# Reading a nanobody interface on a bacterial KTSC domain protein

The nanobody studied here covers a largely helical patch on a bacterial KTSC domain-containing protein. The patch presents a glutamate, a lysine and a leucine along one helix, then turns through a glycine and an asparagine into the next, with a tyrosine from a nearby strand alongside.

Target sequence: MRFEDVYFSKEDRYSIGLETDSGRYYISIPVSNGLVDYEEYYAIDTEQYKLFLGNKSAAIPFVEACRRHEHDDLLIQKPGTNRGTPV

Starting nanobody (VHH): QVQLVESGGGMVQPGGSLRLSCAASGFTFSDSYMSWVRRAPGKGPEWVSTISGRKSTPYYADSVKGRFTISRDNAKNTLYLQMNSLKPEDTALYYCARLDVTSPNEDNYDHWGQGTQVTVSS

Folding the sequences together gives this model.
């Protein structure tokens, strides 16, 4: 898997990009478990990708839902046993 | 030359309904992501809703979900916002805007209408 960010929101701490091996678009958020910092990647479709790139206001509700674990079905990489919390 | 002209605003009581329209010209409307953005007195712009192009997939801010319905008629180049169960906090100038989905930018609207006023008061 190769995650390549196209956009980074410093203020709201999320990225949008393309997983180049599969061609899947994503939103990612930084998480930490106190030992390591890493990204959680959530698959999005082409319409969401275009929407979120051009409309931060539309992206924020989706990102916040990811932080609440409401989009775990969209995770490209399933969480391990020591899952981090959003930072 | 792109033009967006909103209409349908007015005064209603809380719990009332309004339907906003936006007449579009000067571009391929059916390909464009279109948004409603509102500006309440003393506040900055607040995204309300966006509808995608040909699939016409709607997206909503949490504050309006379940009460507002965005739609489009691509044959008439017209965008709509059906607003139900209106609250005083929905009072704002409502803008139709074209979203630029081609560059990674925050809330990148390349064209705006003049806005239509919605006032919700008892």
């Amino acid at each position: 898997m190769r995650f390549e960010d196209v956009y980074f929101s410093k203020e709201d701490r999320y990225s949008i990009g393309l997983e180049t091996d599969s061609g899947r678009y994503y939103i990612s958020i930084p998480v930490s478990n106190g030992l390591v910092d890493y990204e959680e990647y959530y698959a999005i479709d082409t319409e969401q990708y275009k929407l979120f790139l051009g409309n931060k206001s539309a992206a924020i509700p989706f990102v916040e839902a990811c932080r609440r674990h409401e989009h775990d079905d969209l995770l490209i990489q399933k969480p391990g046993t020591n899952r981090g919390t959003p930072v | 030359q792109v033009q967006l002209v909103e209409s349908g605003g007015g005064m209603v009581q809380p719990g009332g309904s309004l339907r906003l329209s936006c007449a579009a010209s000067g571009f391929t409307f059916s390909d464009s992501y279109m948004s409603w953005v509102r500006r309440a007195p003393g506040k900055g712009p607040e995204w309300v809703s966006t509808i995608s192009g040909r699939k016409s997939t709607p997206y909503y801010a949490d504050s309006v979900k379940g009460r507002f319905t965005i739609s489009r008629d691509n044959a008439k180049n017209t965008l709509y916002l059906q607003m139900n169960s209106l609250k005083p906090e929905d009072t704002a100038l409502y803008y139709c805007a074209r979203l630029d989905v081609t560059s990674p930018n925050e809330d990148n609207y390349d064209h705006w209408g003049q806005g239509t006023q919605v006032t919700v008061s008892s």

Residues are numbered sequentially along each chain, not by an antibody scheme. All structures and outcomes below are computed predictions, and none has been checked by experiment.

At the start, the binder's CDR1 and CDR2 loops face target E47, K50 and L51. Its CDR3 runs along target L53 to S57 and reaches Y7, while its framework residue W47 meets target N55, S57 and A58. Each candidate is made from the best design so far and compared with it.

## 1. S52R + P104F

What happens when S52R + P104F enlarges a side chain in both CDR2 and CDR3? Predicted affinity is far lower. Binder S52 hydrogen-bonds to target E47, and binder P104 rests against target Y7. The candidate cannot be placed reliably on the target, so its new contacts are unknown, and neither substitution can be blamed alone.

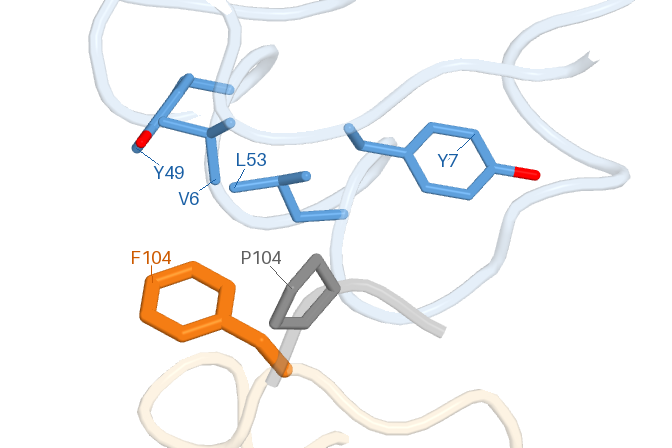
P104F near target V6, Y7, Y49 and L53, with the old side chain gray, the new one orange and target residues blue. In every panel, a dashed line is a polar contact in that particular model; the text counts only contacts that most of the models share.

## 2. S52D

How does aspartate fare at the same CDR2 position? S52D makes a much poorer predicted binder, with no dependable binding geometry. The serine hydroxyl can donate a hydrogen bond to target E47. Aspartate normally cannot, and it brings a negative charge up to another, which is a likely reason for the loss.

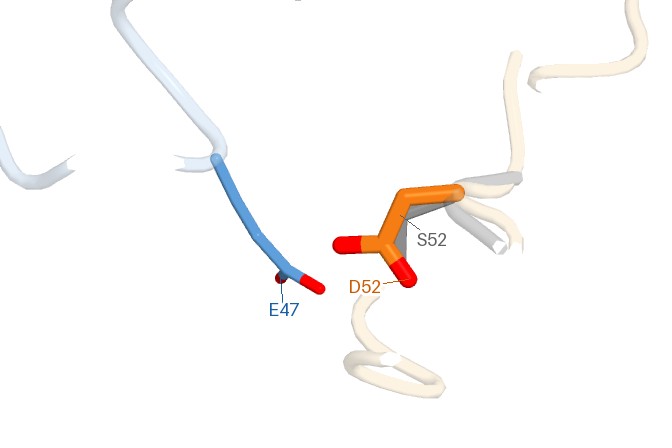
S52D beside target E47, with the variant laid onto the earlier design's pose.

## 3. V101W + Y109L

What comes of V101W + Y109L, which adds one aromatic side chain to CDR3 and removes another? Predicted affinity is much lower. Binder V101 lies against target K50, whereas binder Y109 only grazes target N55. Tryptophan may be too bulky here, but the substitutions come together and yield no trustworthy complex to inspect.

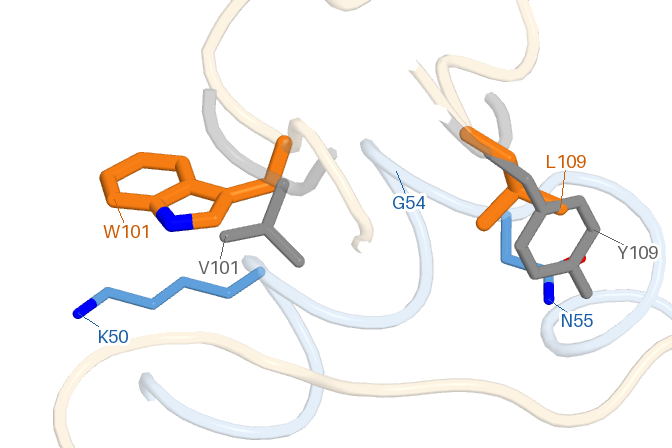
V101W + Y109L with target K50, G54 and N55.

## 4. S52T

Does the extra methyl group of S52T matter? It gives a better predicted binder, and T52 is carried forward. Threonine hydrogen-bonds to target E47 and sits against it just as serine does, so the contacts do not explain the gain. Its branched side chain may hold the hydroxyl more steadily.

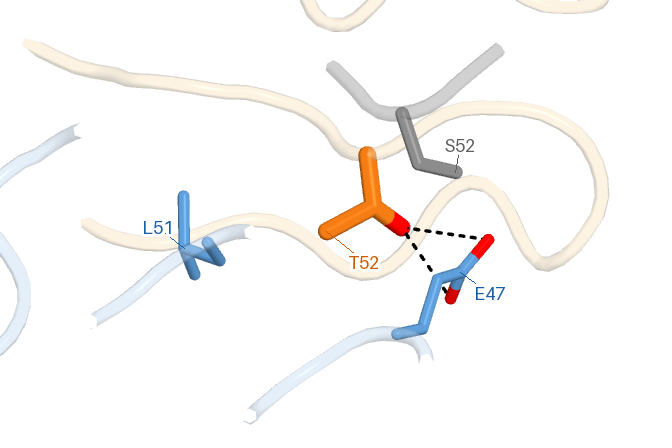
S52T with target E47 and L51.

## 5. L99W + V101L

How does CDR3 respond to the larger hydrophobic residues of L99W + V101L? The candidate is a far poorer predicted binder. Beforehand, binder L99 covers target G54 and N55, and binder V101 meets target K50. Afterward, no convincing complex forms. Crowding is plausible, since a residue lying over glycine is already near the backbone, but either substitution could be responsible.

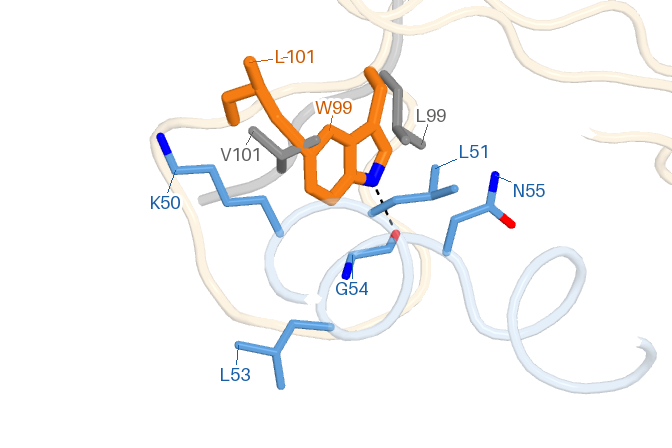
L99W + V101L with target K50, L51, L53, G54 and N55.

## 6. E106S

What does removing a CDR3 charge through E106S do? Predicted affinity is essentially unchanged, and E106 stays. This glutamate forms a salt bridge with target K56 in the starting model, but in the best design so far it merely brushes G54 and K56. Serine also brushes that lysine, while binder D107 loses its packing against target N55. The charge appears to contribute little.

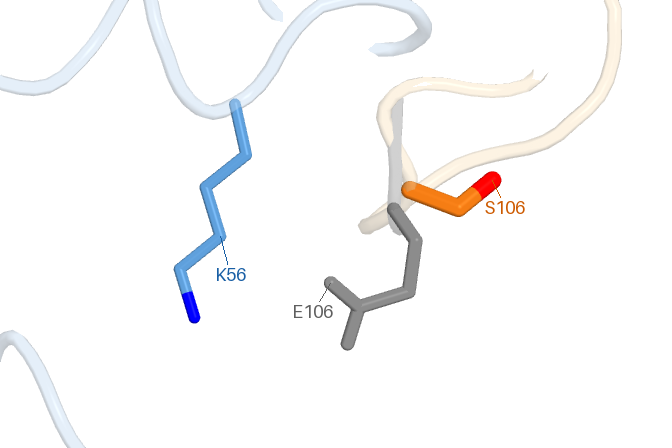
E106S beside target K56.

## 7. T50Y

What if T50Y places an aromatic ring in CDR2? Predicted affinity is far lower, and the binder's placement becomes uncertain. Binder T50 does two jobs, touching target L51 and hydrogen-bonding to target N55. Tyrosine also has a hydroxyl, but holds it much farther out, on a ring that probably does not fit.

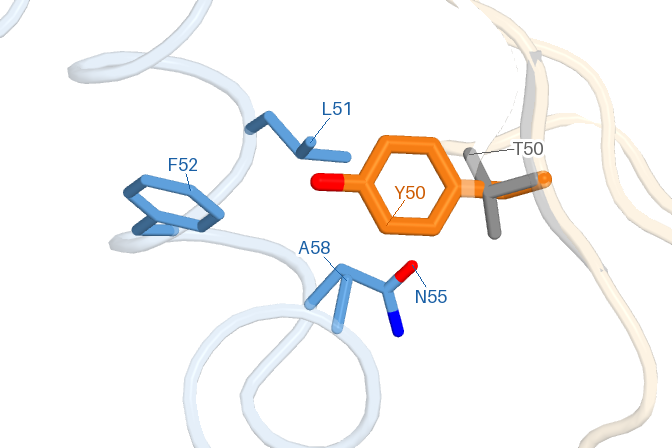
T50Y laid onto the earlier design's pose, with target L51, F52, N55 and A58.

## 8. Y33R + N108F

How do Y33R + N108F, in CDR1 and CDR3, work together? They make a much poorer predicted binder. Binder Y33 lies across target E47, K50 and L51 and hydrogen-bonds to the E47 backbone, while binder N108 shares a backbone hydrogen bond with target G54. The candidate has no reliable pose, and the two effects cannot be separated.

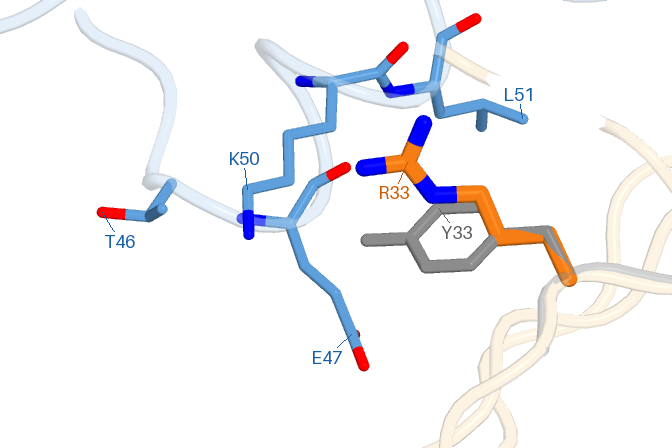
Y33R laid onto the earlier design's pose, with target T46, E47, K50 and L51.

## 9. D107W

What follows when D107W trades a CDR3 carboxylate for an indole? Predicted affinity is lower. Binder D107 hydrogen-bonds to target N55 and S57 and to the backbone of K56 and S57. Aspartate suits the start of a helix, where backbone NH groups lack partners. Tryptophan only skims target G54 and S57, and binder T50 loses its bond to target N55. New packing by binder W47, L99 and N108 apparently fails to compensate.

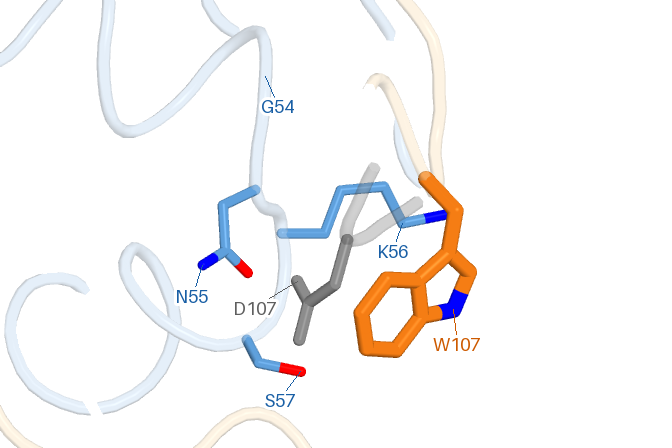
D107W with target G54, N55, K56 and S57.

## 10. N105G

What is the effect of removing a CDR3 side chain with N105G? Predicted affinity is higher, so G105 joins T52 in the best design so far. Glycine keeps asparagine's backbone hydrogen bond to target L53 and adds one from its backbone to target Y7. Binder E106 also gains a backbone bond with target K56. Glycine's flexibility probably lets the loop settle into a closer fit.

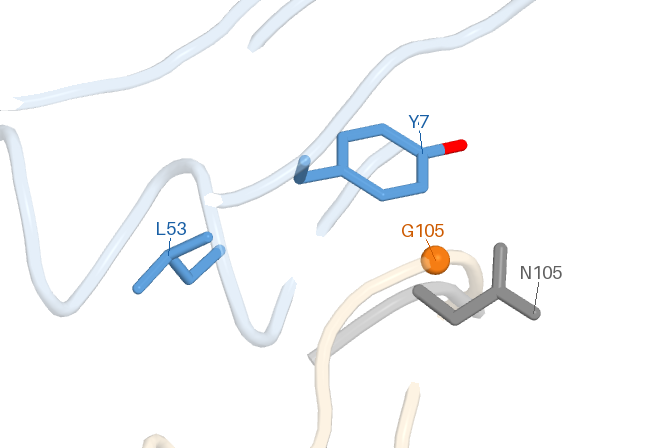
N105G with target Y7 and L53.

## 11. L99I

Does moving a side-chain branch, as L99I does in CDR3, make a difference? The result is a poorer predicted binder. Isoleucine covers target G54 and N55 as leucine does, but the backbone bond between binder E106 and target K56 disappears. Branching nearer the main chain may nudge the loop out of position.

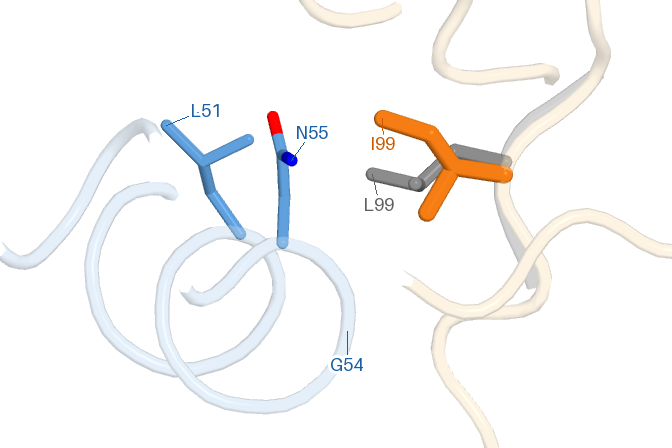
L99I with target L51, G54 and N55.

## 12. Y59I

How does an aliphatic residue compare with an aromatic one in the CDR2 substitution Y59I? Predicted affinity is far lower. In the best design so far, binder Y59 contacts target L51 and F52; isoleucine meets L51 and A58 instead. Hydrogen bonds from binder T57 to target E47 and from binder E106 to target K56 are lost, although binder T52 and R54 gain contacts. The ring may help position the wider interface.

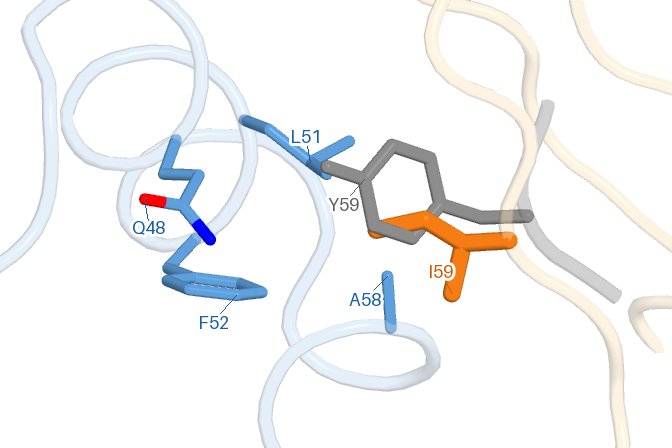
Y59I with target Q48, L51, F52 and A58.

## 13. G105R

What happens when G105R puts a long, charged side chain into CDR3? This candidate is a much poorer predicted binder. Arginine retains the backbone bond to target L53 but loses the one to Y7, and binder E106 no longer bonds to target K56. Both lost bonds came with glycine, which suggests that loop shape is involved.

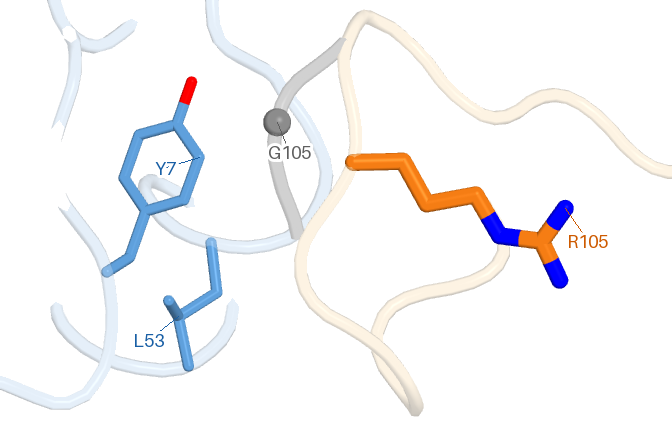
G105R with target Y7 and L53.

## 14. Y33Q

How does CDR1 fare with the flexible amide of Y33Q? Predicted affinity is much lower. Where tyrosine spans target E47, K50 and L51 and bonds to the E47 backbone, glutamine touches only L51. Binder T57 also loses its hydrogen bond to target E47. A broad ring seems better suited to covering this helix face.

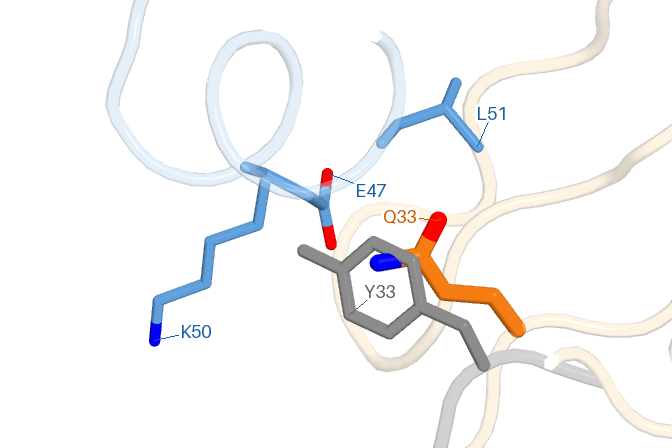
Y33Q with target E47, K50 and L51.

## 15. G105V

What about a small, branched residue in CDR3, through G105V? It yields a far poorer predicted binder. Valine loses glycine's hydrogen bonds and scarcely reaches target L53 and G54, while binder P104 leaves target Y7. Binder E106 exchanges its backbone bond with target K56 for a salt bridge. Valine's restricted backbone probably cannot follow the path that glycine takes.

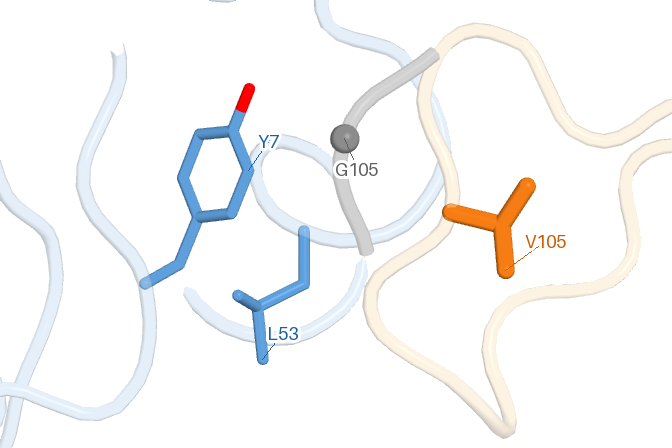
G105V with target Y7 and L53.

## 16. R54E + E106G

What results from R54E + E106G, which reverses a CDR2 charge and removes a CDR3 side chain? Predicted affinity is higher, and both substitutions are kept. Binder R54 has no consistent target contact, whereas E54 forms a salt bridge with target K50, despite lying near the like-charged E47. Binder G106 preserves the backbone bond with target K56. The gain could come from the salt bridge, the added loop freedom or both.

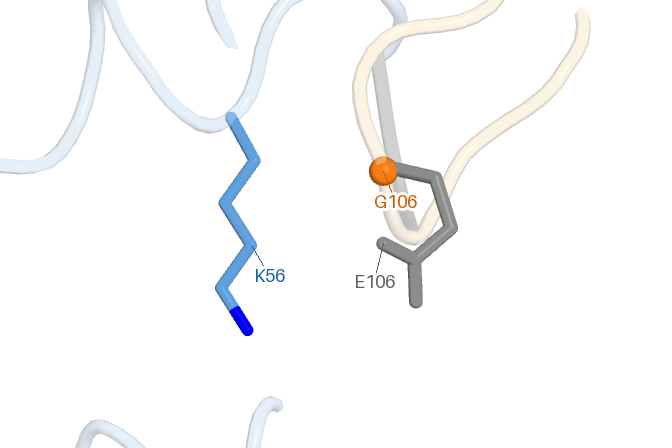
E106G beside target K56.

## 17. G106Y

How does the same CDR3 position respond to a ring, with G106Y? Predicted affinity is lower, so glycine stays. Tyrosine gives up the backbone bond with target K56 for glancing contacts from L53 to K56. Binder Y59 gains packing against target F52, while binder W47 loses packing against target N55. The ring probably shifts the loop without finding a useful surface.

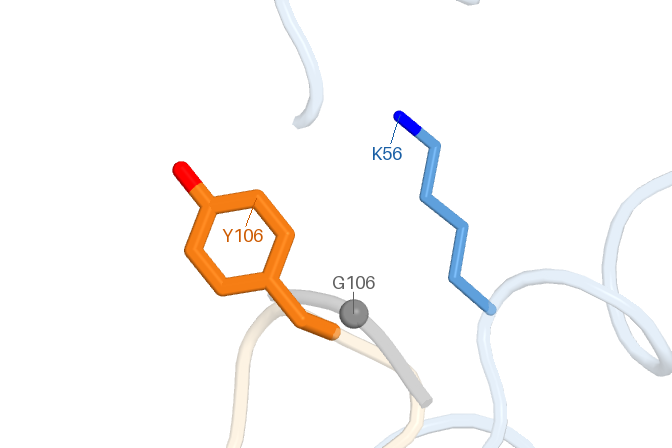
G106Y beside target K56.

## What the predictions favor

The best design overall carries S52T + R54E + N105G + E106G and is a far better predicted binder than the start, with a confidently modelled interface.

Its sequence: QVQLVESGGGMVQPGGSLRLSCAASGFTFSDSYMSWVRRAPGKGPEWVSTITGEKSTPYYADSVKGRFTISRDNAKNTLYLQMNSLKPEDTALYYCARLDVTSPGGDNYDHWGQGTQVTVSS

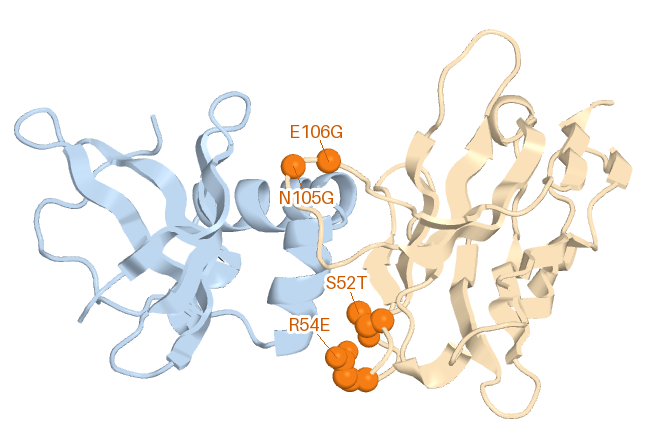
The whole final complex, with the target pale blue, the binder pale orange and side chains that differ from the start as orange spheres.

Along the target helix bearing E47, K50 and L51, the predictions favor tyrosine rings at binder positions 33 and 59, and compact hydroxyl residues at 50 and 52, with threonine preferred to serine at 52. Binder T57 adds a hydrogen bond to target E47. Glutamate at binder position 54 can pair with target K50, though its benefit is never isolated.

Around target G54 to S57, they favor binder L99 for packing, D107 for hydrogen bonds, and backbone pairing through positions 106 and 108, supported by framework W47. Glycine is the preferred residue among those tried at binder position 105, probably for loop shape, since its own hydrogen bonds do not persist in the final model. Position 106 appears to need no charge.

The changes to avoid in the binder are an acid at 52, large rings at 50, 106 or 107, isoleucine at 99, arginine or valine at 105, and loss of the aromatic ring at 33 or 59.